User: The target is the universal stress protein MSMEG_4207.
Target sequence: MIVVGYSADPFGRAAVEHGIEEAKRRDTGLLVINATAGDAYVDARFARSGEVHDVEAHLQDSGVPFEIRQPVGVDATEELLTAMDSPDAELLVIGIRHRNPVGKLLLGSVAQRLLLECPKPVLAVKPHGF
Starting binder: REELTRQIEELKEKLKQNGAKAGVHFEEDAVKILYAPEEPSMKSHEILMQLISVVLELDAVLQQ
Both the structures and the binding outcomes discussed here are computed, not measured, so a real experiment could disagree. Take the first variant, D29G/I33R. If those mutations were the only difference from the starting binder, would binding remain the same?

Model: No, it is predicted to decrease, and by a lot. In the starting binder, the backbone of loop residue D29 hydrogen-bonds with the backbone of target H128, and the backbone of strand residue I33 pairs with target A124. The variant gives no reliable predicted placement, so its new contacts can't be read. One possible reason is that I33R puts a long, charged side chain where a greasy one sat, but D29G came with it and the two can't be separated. The starting binder remains the best design so far.

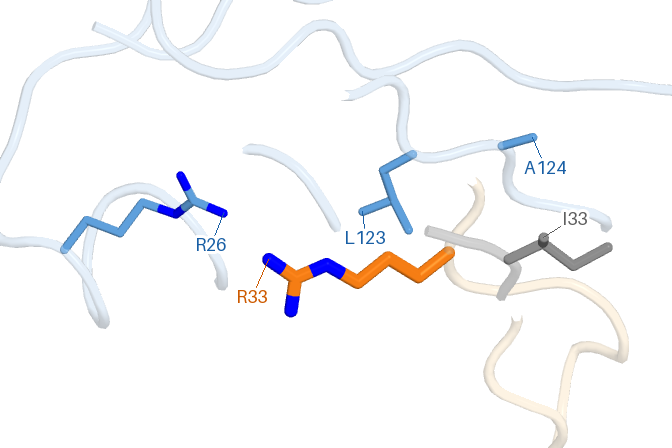
Binder mutation I33R, with the old side chain in gray, the new one in orange and target residues R26, L123 and A124 in blue. These views use one predicted model apiece and draw its polar contacts as dashes; the text counts only contacts that most of the models share.

User: What happens to binding of the target when the binder carries P37Q/S53G/L56M?

Model: Binding probably improves, by a clear step. On the binder's strand, P37 rests against target P119 and K120. Q37 instead uses its side chain to hydrogen-bond to the backbone of target L115, L116 and C118. On the second helix, S53 is only near target L105, and G53 makes no lasting contact. L56 touches target H98 and K126, while M56 touches I96 and K126. The likeliest reason is that glutamine's polar side chain can satisfy backbone groups that proline's cannot, though the three mutations aren't tested apart. All three are carried forward in the new best design so far.

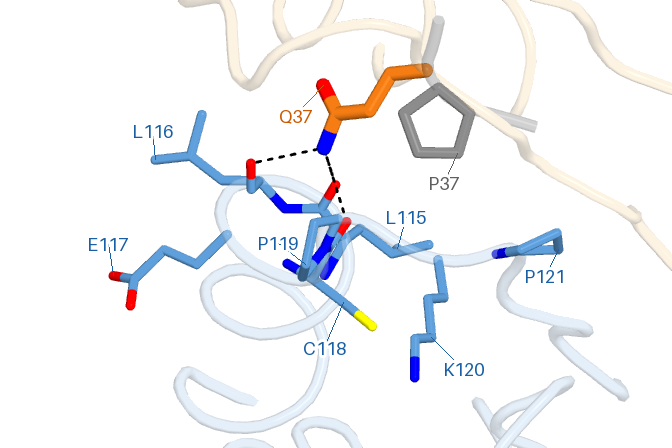
Binder mutation P37Q beside target residues L115 to P121.

User: Now E28A/L48K on that design. Would you call the result a stronger or weaker binder?

Model: Weaker, by a large predicted margin. E28 sits in the loop and hydrogen-bonds to target H128 through its backbone, and A28 keeps that bond. L48, on the second helix, lies against target L115. K48 swaps that greasy contact for a side-chain hydrogen bond to L115's backbone. Lysine's charge probably suits this greasy spot poorly, although E28A can't be fully cleared. Neither mutation is kept.

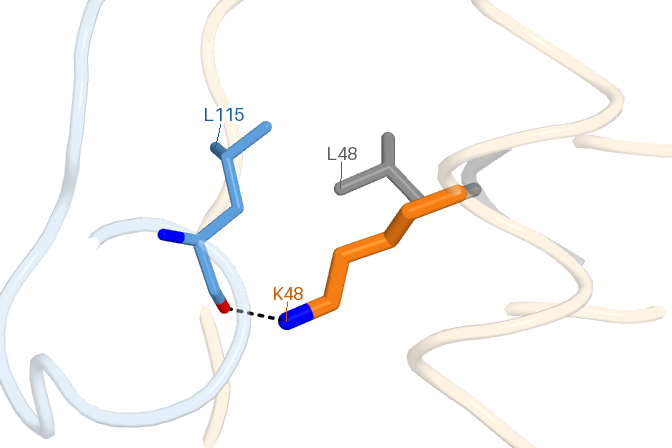
Binder mutation L48K beside target residue L115.

User: After A30Q/K32N, does the binder bind the target more or less avidly?

Model: Much less avidly, it seems. Both residues are on the strand. A30's backbone hydrogen bond to target H128 survives, and Q30's side chain adds one to target H18. K32 starts with more to lose: a salt bridge, meaning a pairing of opposite charges, with target E21, plus contacts with H18, L123 and V125. N32 is merely near that area. Asparagine is shorter and uncharged, so the lost salt bridge is a plausible cause, with A30Q's share unknown. The best design so far keeps A30 and K32.

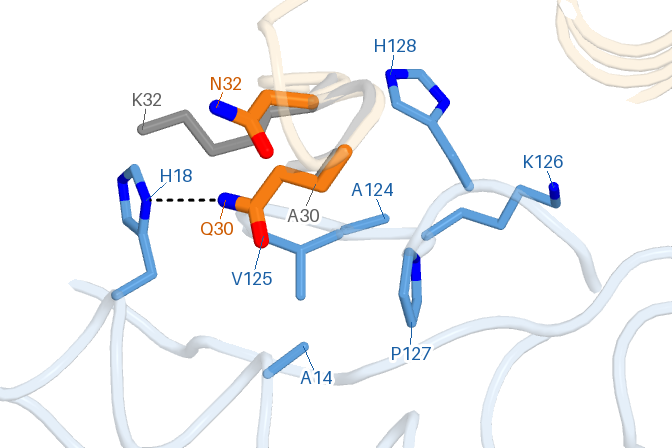
Binder mutations A30Q and K32N, with target residues including H18, V125, K126 and H128.

User: How would S41E/I52F change the binder's engagement with the target?

Model: It is predicted to weaken engagement, plainly but not drastically. Loop residue 41 is only loosely near target L116, as serine or as glutamate. Helix residue I52 touches target L105, while F52 reaches I96, L105, L107, L115 and A124. Meanwhile, neighboring M56 loses its contact with I96. The contacts don't explain the result, since F52 gains more than is lost. More contact is not automatically better binding. Both mutations are dropped.

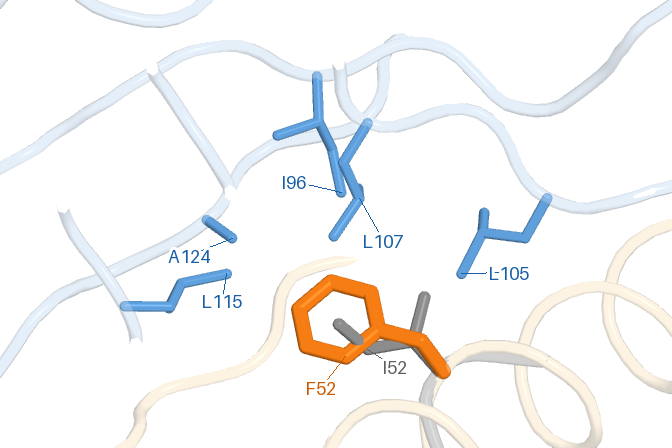
Binder mutation I52F among target residues I96, L105, L107, L115 and A124.

User: Can I order V31I/P40L without worrying about losing binding?

Model: No, binding likely drops, by a plain amount. V31, on the strand, pairs its backbone with target K126 and also rests its side chain there. I31 keeps the backbone pairing but loses the side-chain contact. In the loop, P40 is only near target L116 and E117, whereas L40 settles against E117 and P119. Elsewhere, K32 loses a hydrogen bond to target H18, and Q37 loses the one to C118's backbone. Those lost polar contacts may outweigh what L40 gains. The best design so far is unchanged.

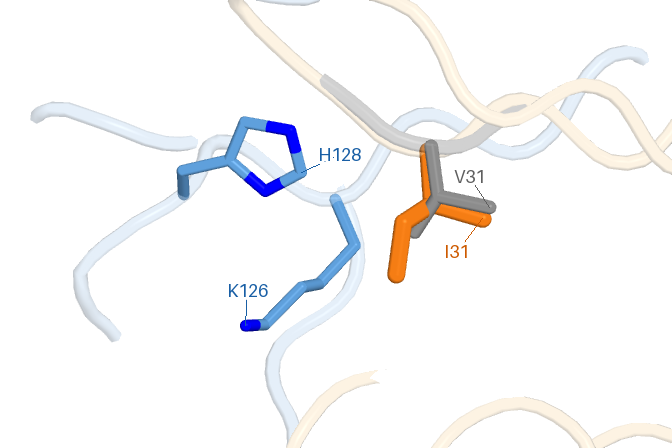
Binder mutation V31I beside target residues K126 and H128.

User: If M56F/D59E were the only difference from the best design so far, would binding remain the same?

Model: No, it is predicted to increase, again by a clear step. Both positions are on the second helix. M56 touches target I96 and K126, while F56 covers I96, R97, H98, L106, L107 and K126. D59 has a salt bridge with target K126. E59 keeps it and adds a hydrogen bond to H128. Phenylalanine's broad, greasy ring probably suits this patch, and glutamate's extra length may help it reach H128, but the two mutations arrive together. Both are carried forward in the new best design so far.

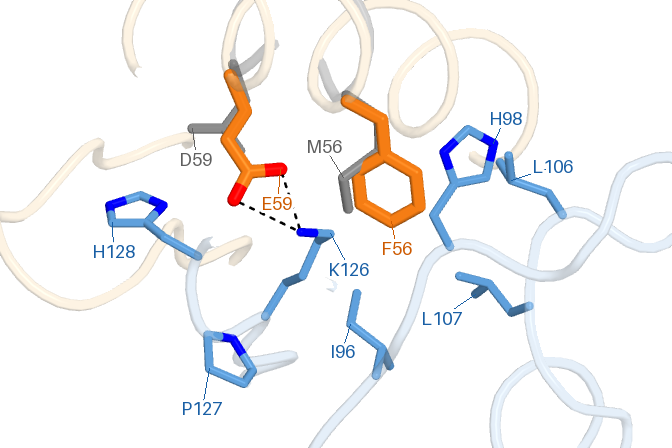
Binder mutations M56F and D59E, with target residues including I96, H98, L107, K126 and H128.

User: What happens to binding of the target when the binder carries D29N/V31E?

Model: Binding probably deteriorates badly. In the best design so far, D29 hydrogen-bonds to target H18 and also pairs its backbone with H128, while V31 pairs with and rests on K126. The variant has no trustworthy predicted placement, so there are no new contacts to compare. On charge alone, E31 beside target K126 might look attractive, so the contacts leave this result unexplained. D29 and V31 stay.

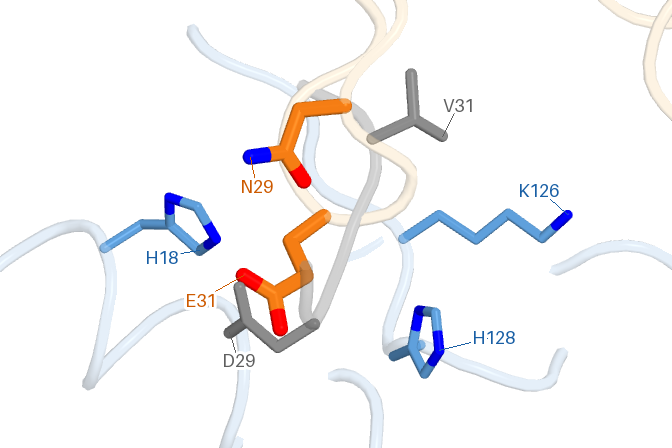
Binder mutations D29N and V31E beside target residues H18, K126 and H128.

User: With K32R/L34I, would you call the result a stronger or weaker binder?

Model: Neither; it is predicted to be comparable to before. R32 keeps the salt bridge with target E21, adds one with E22 and hydrogen-bonds to H18, but it also sits near the like-charged target R25 and loses contact with V125. L34, also on the strand, rests on target L123, and I34 holds it only loosely. Gains and losses may simply cancel. With no predicted advantage, neither mutation is adopted.

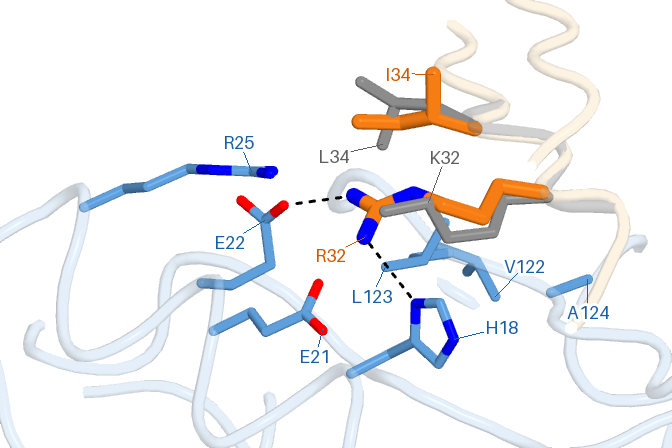
Binder mutations K32R and L34I, with target residues including H18, E21, E22, R25 and L123.

User: After K32F/M42G/Q63S, does the binder bind the target more or less avidly?

Model: Far less avidly, it seems. F32 still touches target H18, L123 and V125, as K32 does, but it has no charge to pair with E21. On the second helix, M42 loses its contact with target L116 on becoming glycine, and Q63 loses its contact with H128 on becoming serine. The missing salt bridge is a reasonable suspect, though three losses at once can't be ranked. The best design so far stands.

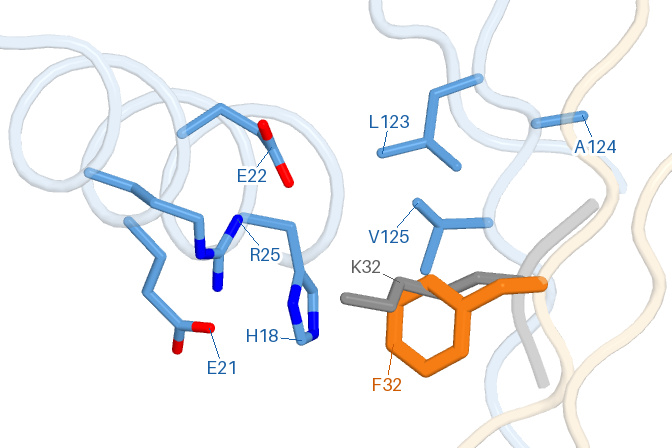
Binder mutation K32F, with target residues including H18, E21, E22, L123 and V125.

User: How would A30D/F56Y/Q63E change the binder's engagement with the target?

Model: It is predicted to weaken engagement severely. D30's side chain gains hydrogen bonds to target H18 and to H128's backbone, and E63 gains one to H128. Y56 still covers target I96, R97, H98 and K126, but trades L106 and L107 for L105. The cost appears in the loop: E27 and E28 lose their backbone hydrogen bonds to H128, and D29 loses its bond to H18. The new acidic side chains may disturb that network, but no single mutation can be blamed. None is kept.

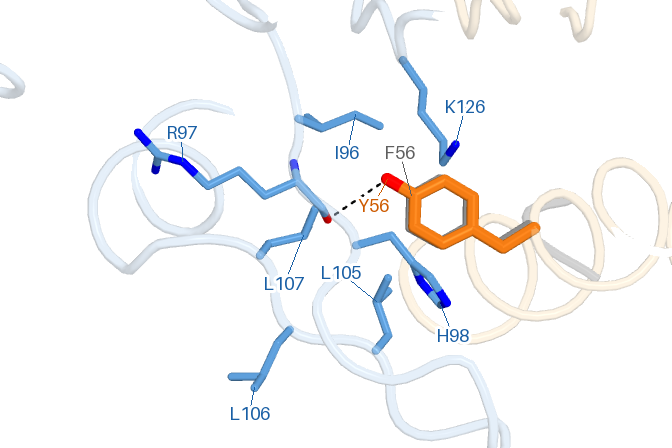
Binder mutation F56Y, with target residues including I96, H98, L105, L106, L107 and K126.

User: Can I order D29N/Y35R/A36D without worrying about losing binding?

Model: No, binding likely drops by a large margin. Strand residue Y35 rests on target L115 and pairs its backbone with V122. Its neighbor A36 touches target P121, and D29 bonds to H18 and H128. No dependable placement is predicted for the variant, so its contacts can't be judged. Swapping tyrosine's ring for a charged arginine next to a leucine is a likely problem, but not an isolated one. All three original residues remain.

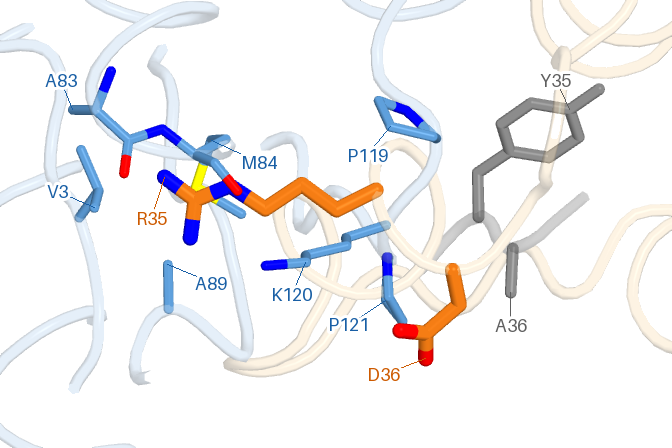
Binder mutations Y35R and A36D, laid onto the earlier design's pose, with target residues including P119, K120 and P121.

User: If Y35I/L48F/E59K were the only difference from the best design so far, would binding remain the same?

Model: No, it is predicted to decrease greatly. I35 keeps the backbone pairing with target V122 but loses the contact with L115. F48 also loses L115, with no lasting contact in its place. K59 still touches target K126 and H128, but gives up the salt bridge and the hydrogen bond. Lysine facing lysine puts like charges together, which probably contributes alongside the lost greasy contacts. The best design so far is unchanged.

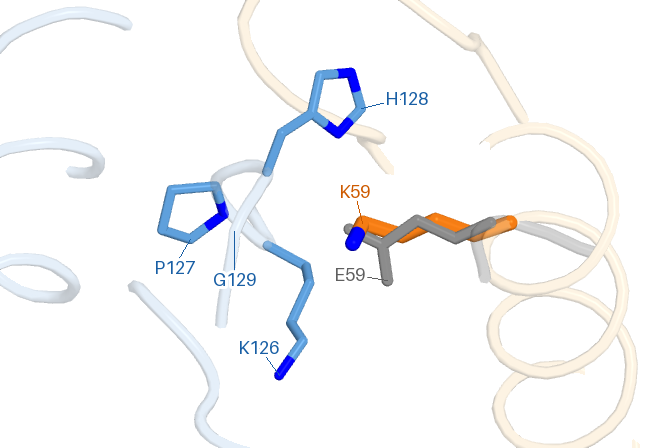
Binder mutation E59K beside target residues K126, P127, H128 and G129.

User: What happens to binding of the target when the binder carries Y35W/F56N/Q63W?

Model: Binding probably deteriorates sharply. W35 looks good by itself: it keeps target L115 and the V122 pairing, and its side chain adds a hydrogen bond to L115's backbone. W63 still touches H128, as Q63 does. N56 hydrogen-bonds to target H98 and K126, but loses I96, R97, L106 and L107. A small polar side chain probably fills that greasy patch poorly, though the tryptophans aren't ruled out. None of the three is kept.

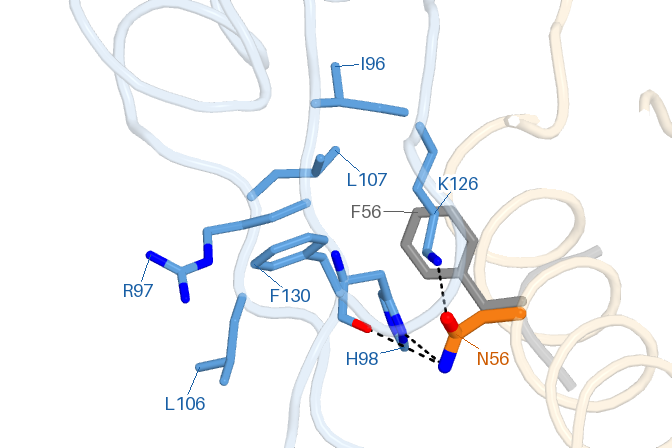
Binder mutation F56N, with target residues including I96, R97, H98, L106, L107 and K126.

User: With Q37P/S44A, would you call the result a stronger or weaker binder?

Model: Weaker, by a plain predicted margin. Q37's side chain hydrogen-bonds to the backbone of target L115, L116 and C118. P37 loses all three and only sits near C118, P119 and K120. Helix residue 44 has no lasting target contact as serine or alanine. That makes the lost hydrogen bonds the likelier cause, though S44A isn't tested alone. Q37 stays in the best design so far.

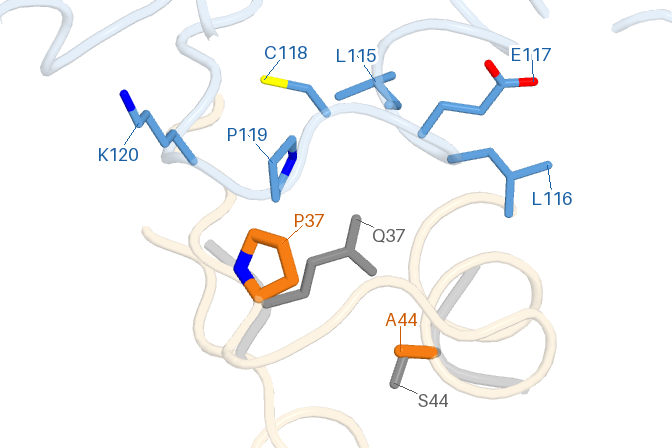
Binder mutations Q37P and S44A, with target residues L115 to K120.

User: After K32Y/M49F, does the binder bind the target more or less avidly?

Model: Much less avidly, it seems. Y32 keeps K32's contacts with target H18, L123 and V125 but loses the salt bridge with E21. On the second helix, M49 touches target L107 and Q112, and F49 adds L116, while nearby M42 loses its own contact with L116. The missing positive charge is again a plausible reason, with M49F's part unresolved. Both mutations are dropped.

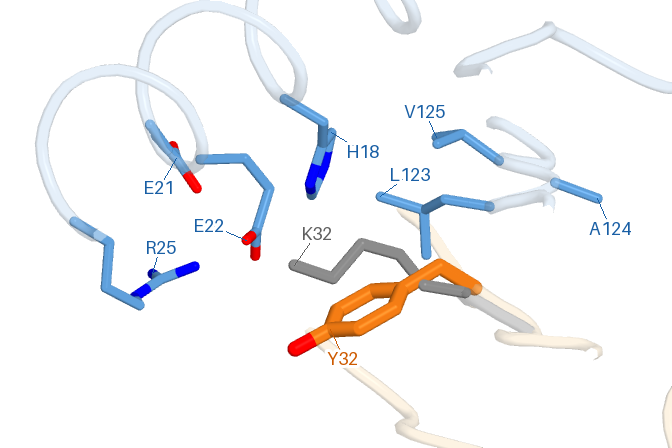
Binder mutation K32Y, with target residues including H18, E21, E22, L123 and V125.

User: How would E27Q/Y35R/F56L change the binder's engagement with the target?

Model: It is predicted to weaken engagement drastically. The whole binder shifts on the target, and none of the three new side chains keeps a steady contact. That gives up E27's backbone hydrogen bond to target H128, Y35's contact with L115 and pairing with V122, and F56's broad coverage from I96 to K126. Losing two aromatic rings probably loosens the fit, but the shift blurs any finer reading. The best design so far stays.

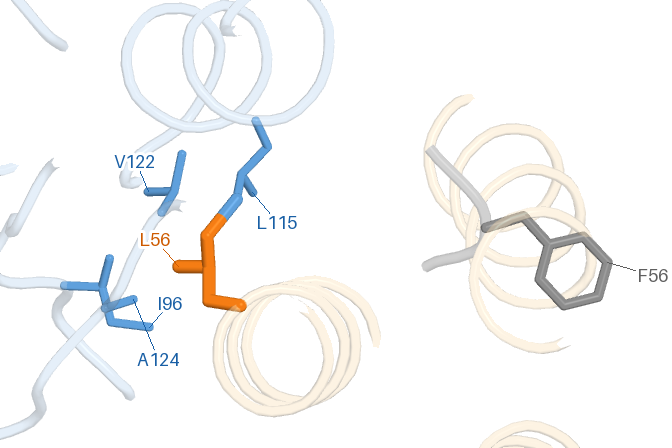
Binder mutation F56L, with the old binder laid onto the new pose and target residues I96, L115, V122 and A124.

User: Can I order S41T/H45F without worrying about losing binding?

Model: Yes, binding should hold steady, according to the prediction. Residue 41 stays only loosely near target L116. On the second helix, H45 touches target Q112 and L116, and F45 keeps both and adds L115. A greasy ring plausibly fits beside these leucines, yet the extra contact brings no predicted gain. Neither mutation is adopted.

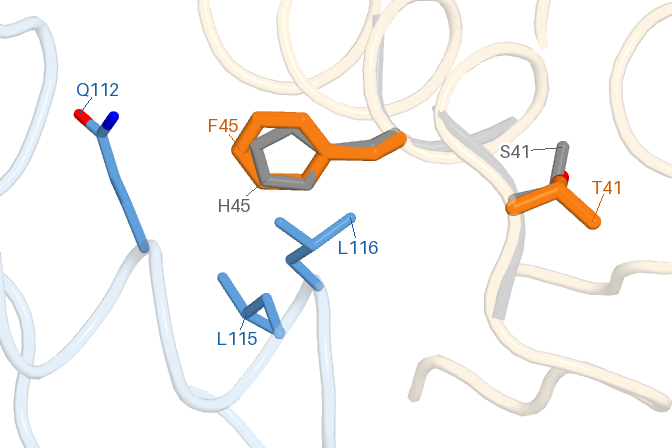
Binder mutations H45F and S41T beside target residues Q112, L115 and L116.

User: Which design stands at the end, and what does this target want from a binder?

Model: The best design overall is the starting binder with P37Q, S53G, L56F and D59E, and it is predicted to bind better than the start.
Final binder: REELTRQIEELKEKLKQNGAKAGVHFEEDAVKILYAQEEPSMKSHEILMQLIGVVFELEAVLQQ

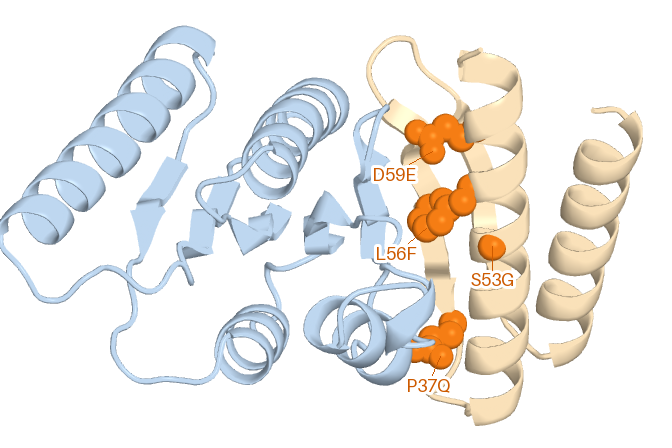
The whole final complex, with the target in pale blue, the binder in pale orange and the side chains that differ from the start as orange spheres.

The predictions favor a binder strand, residues 30 to 35, that pairs its backbone with the target's edge from V122 to H128, backed by a helix resting on the target's leucines. Position 32 favors a long, positive side chain facing target E21: arginine holds level alongside L34I, while asparagine, phenylalanine and tyrosine all appear in much weaker variants. Position 37 favors glutamine, whose side chain reaches the target's backbone around L115 to C118; proline does worse both times the two are compared, though always with other changes.

On the helix, position 48 favors leucine against target L115, position 56 a phenylalanine over the patch from I96 to L107, and position 59 a glutamate facing K126. Position 35 favors tyrosine over arginine or isoleucine, while tryptophan remains unsettled.

Avoid disturbing D29, A30 or V31: every variant that changes one of them is predicted to be weaker, though never with that change alone. Avoid a positive charge at position 59, and don't count on added bulk, since I52F and H45F gain contacts without a predicted benefit. S53G came along with other mutations, so its own value is unknown.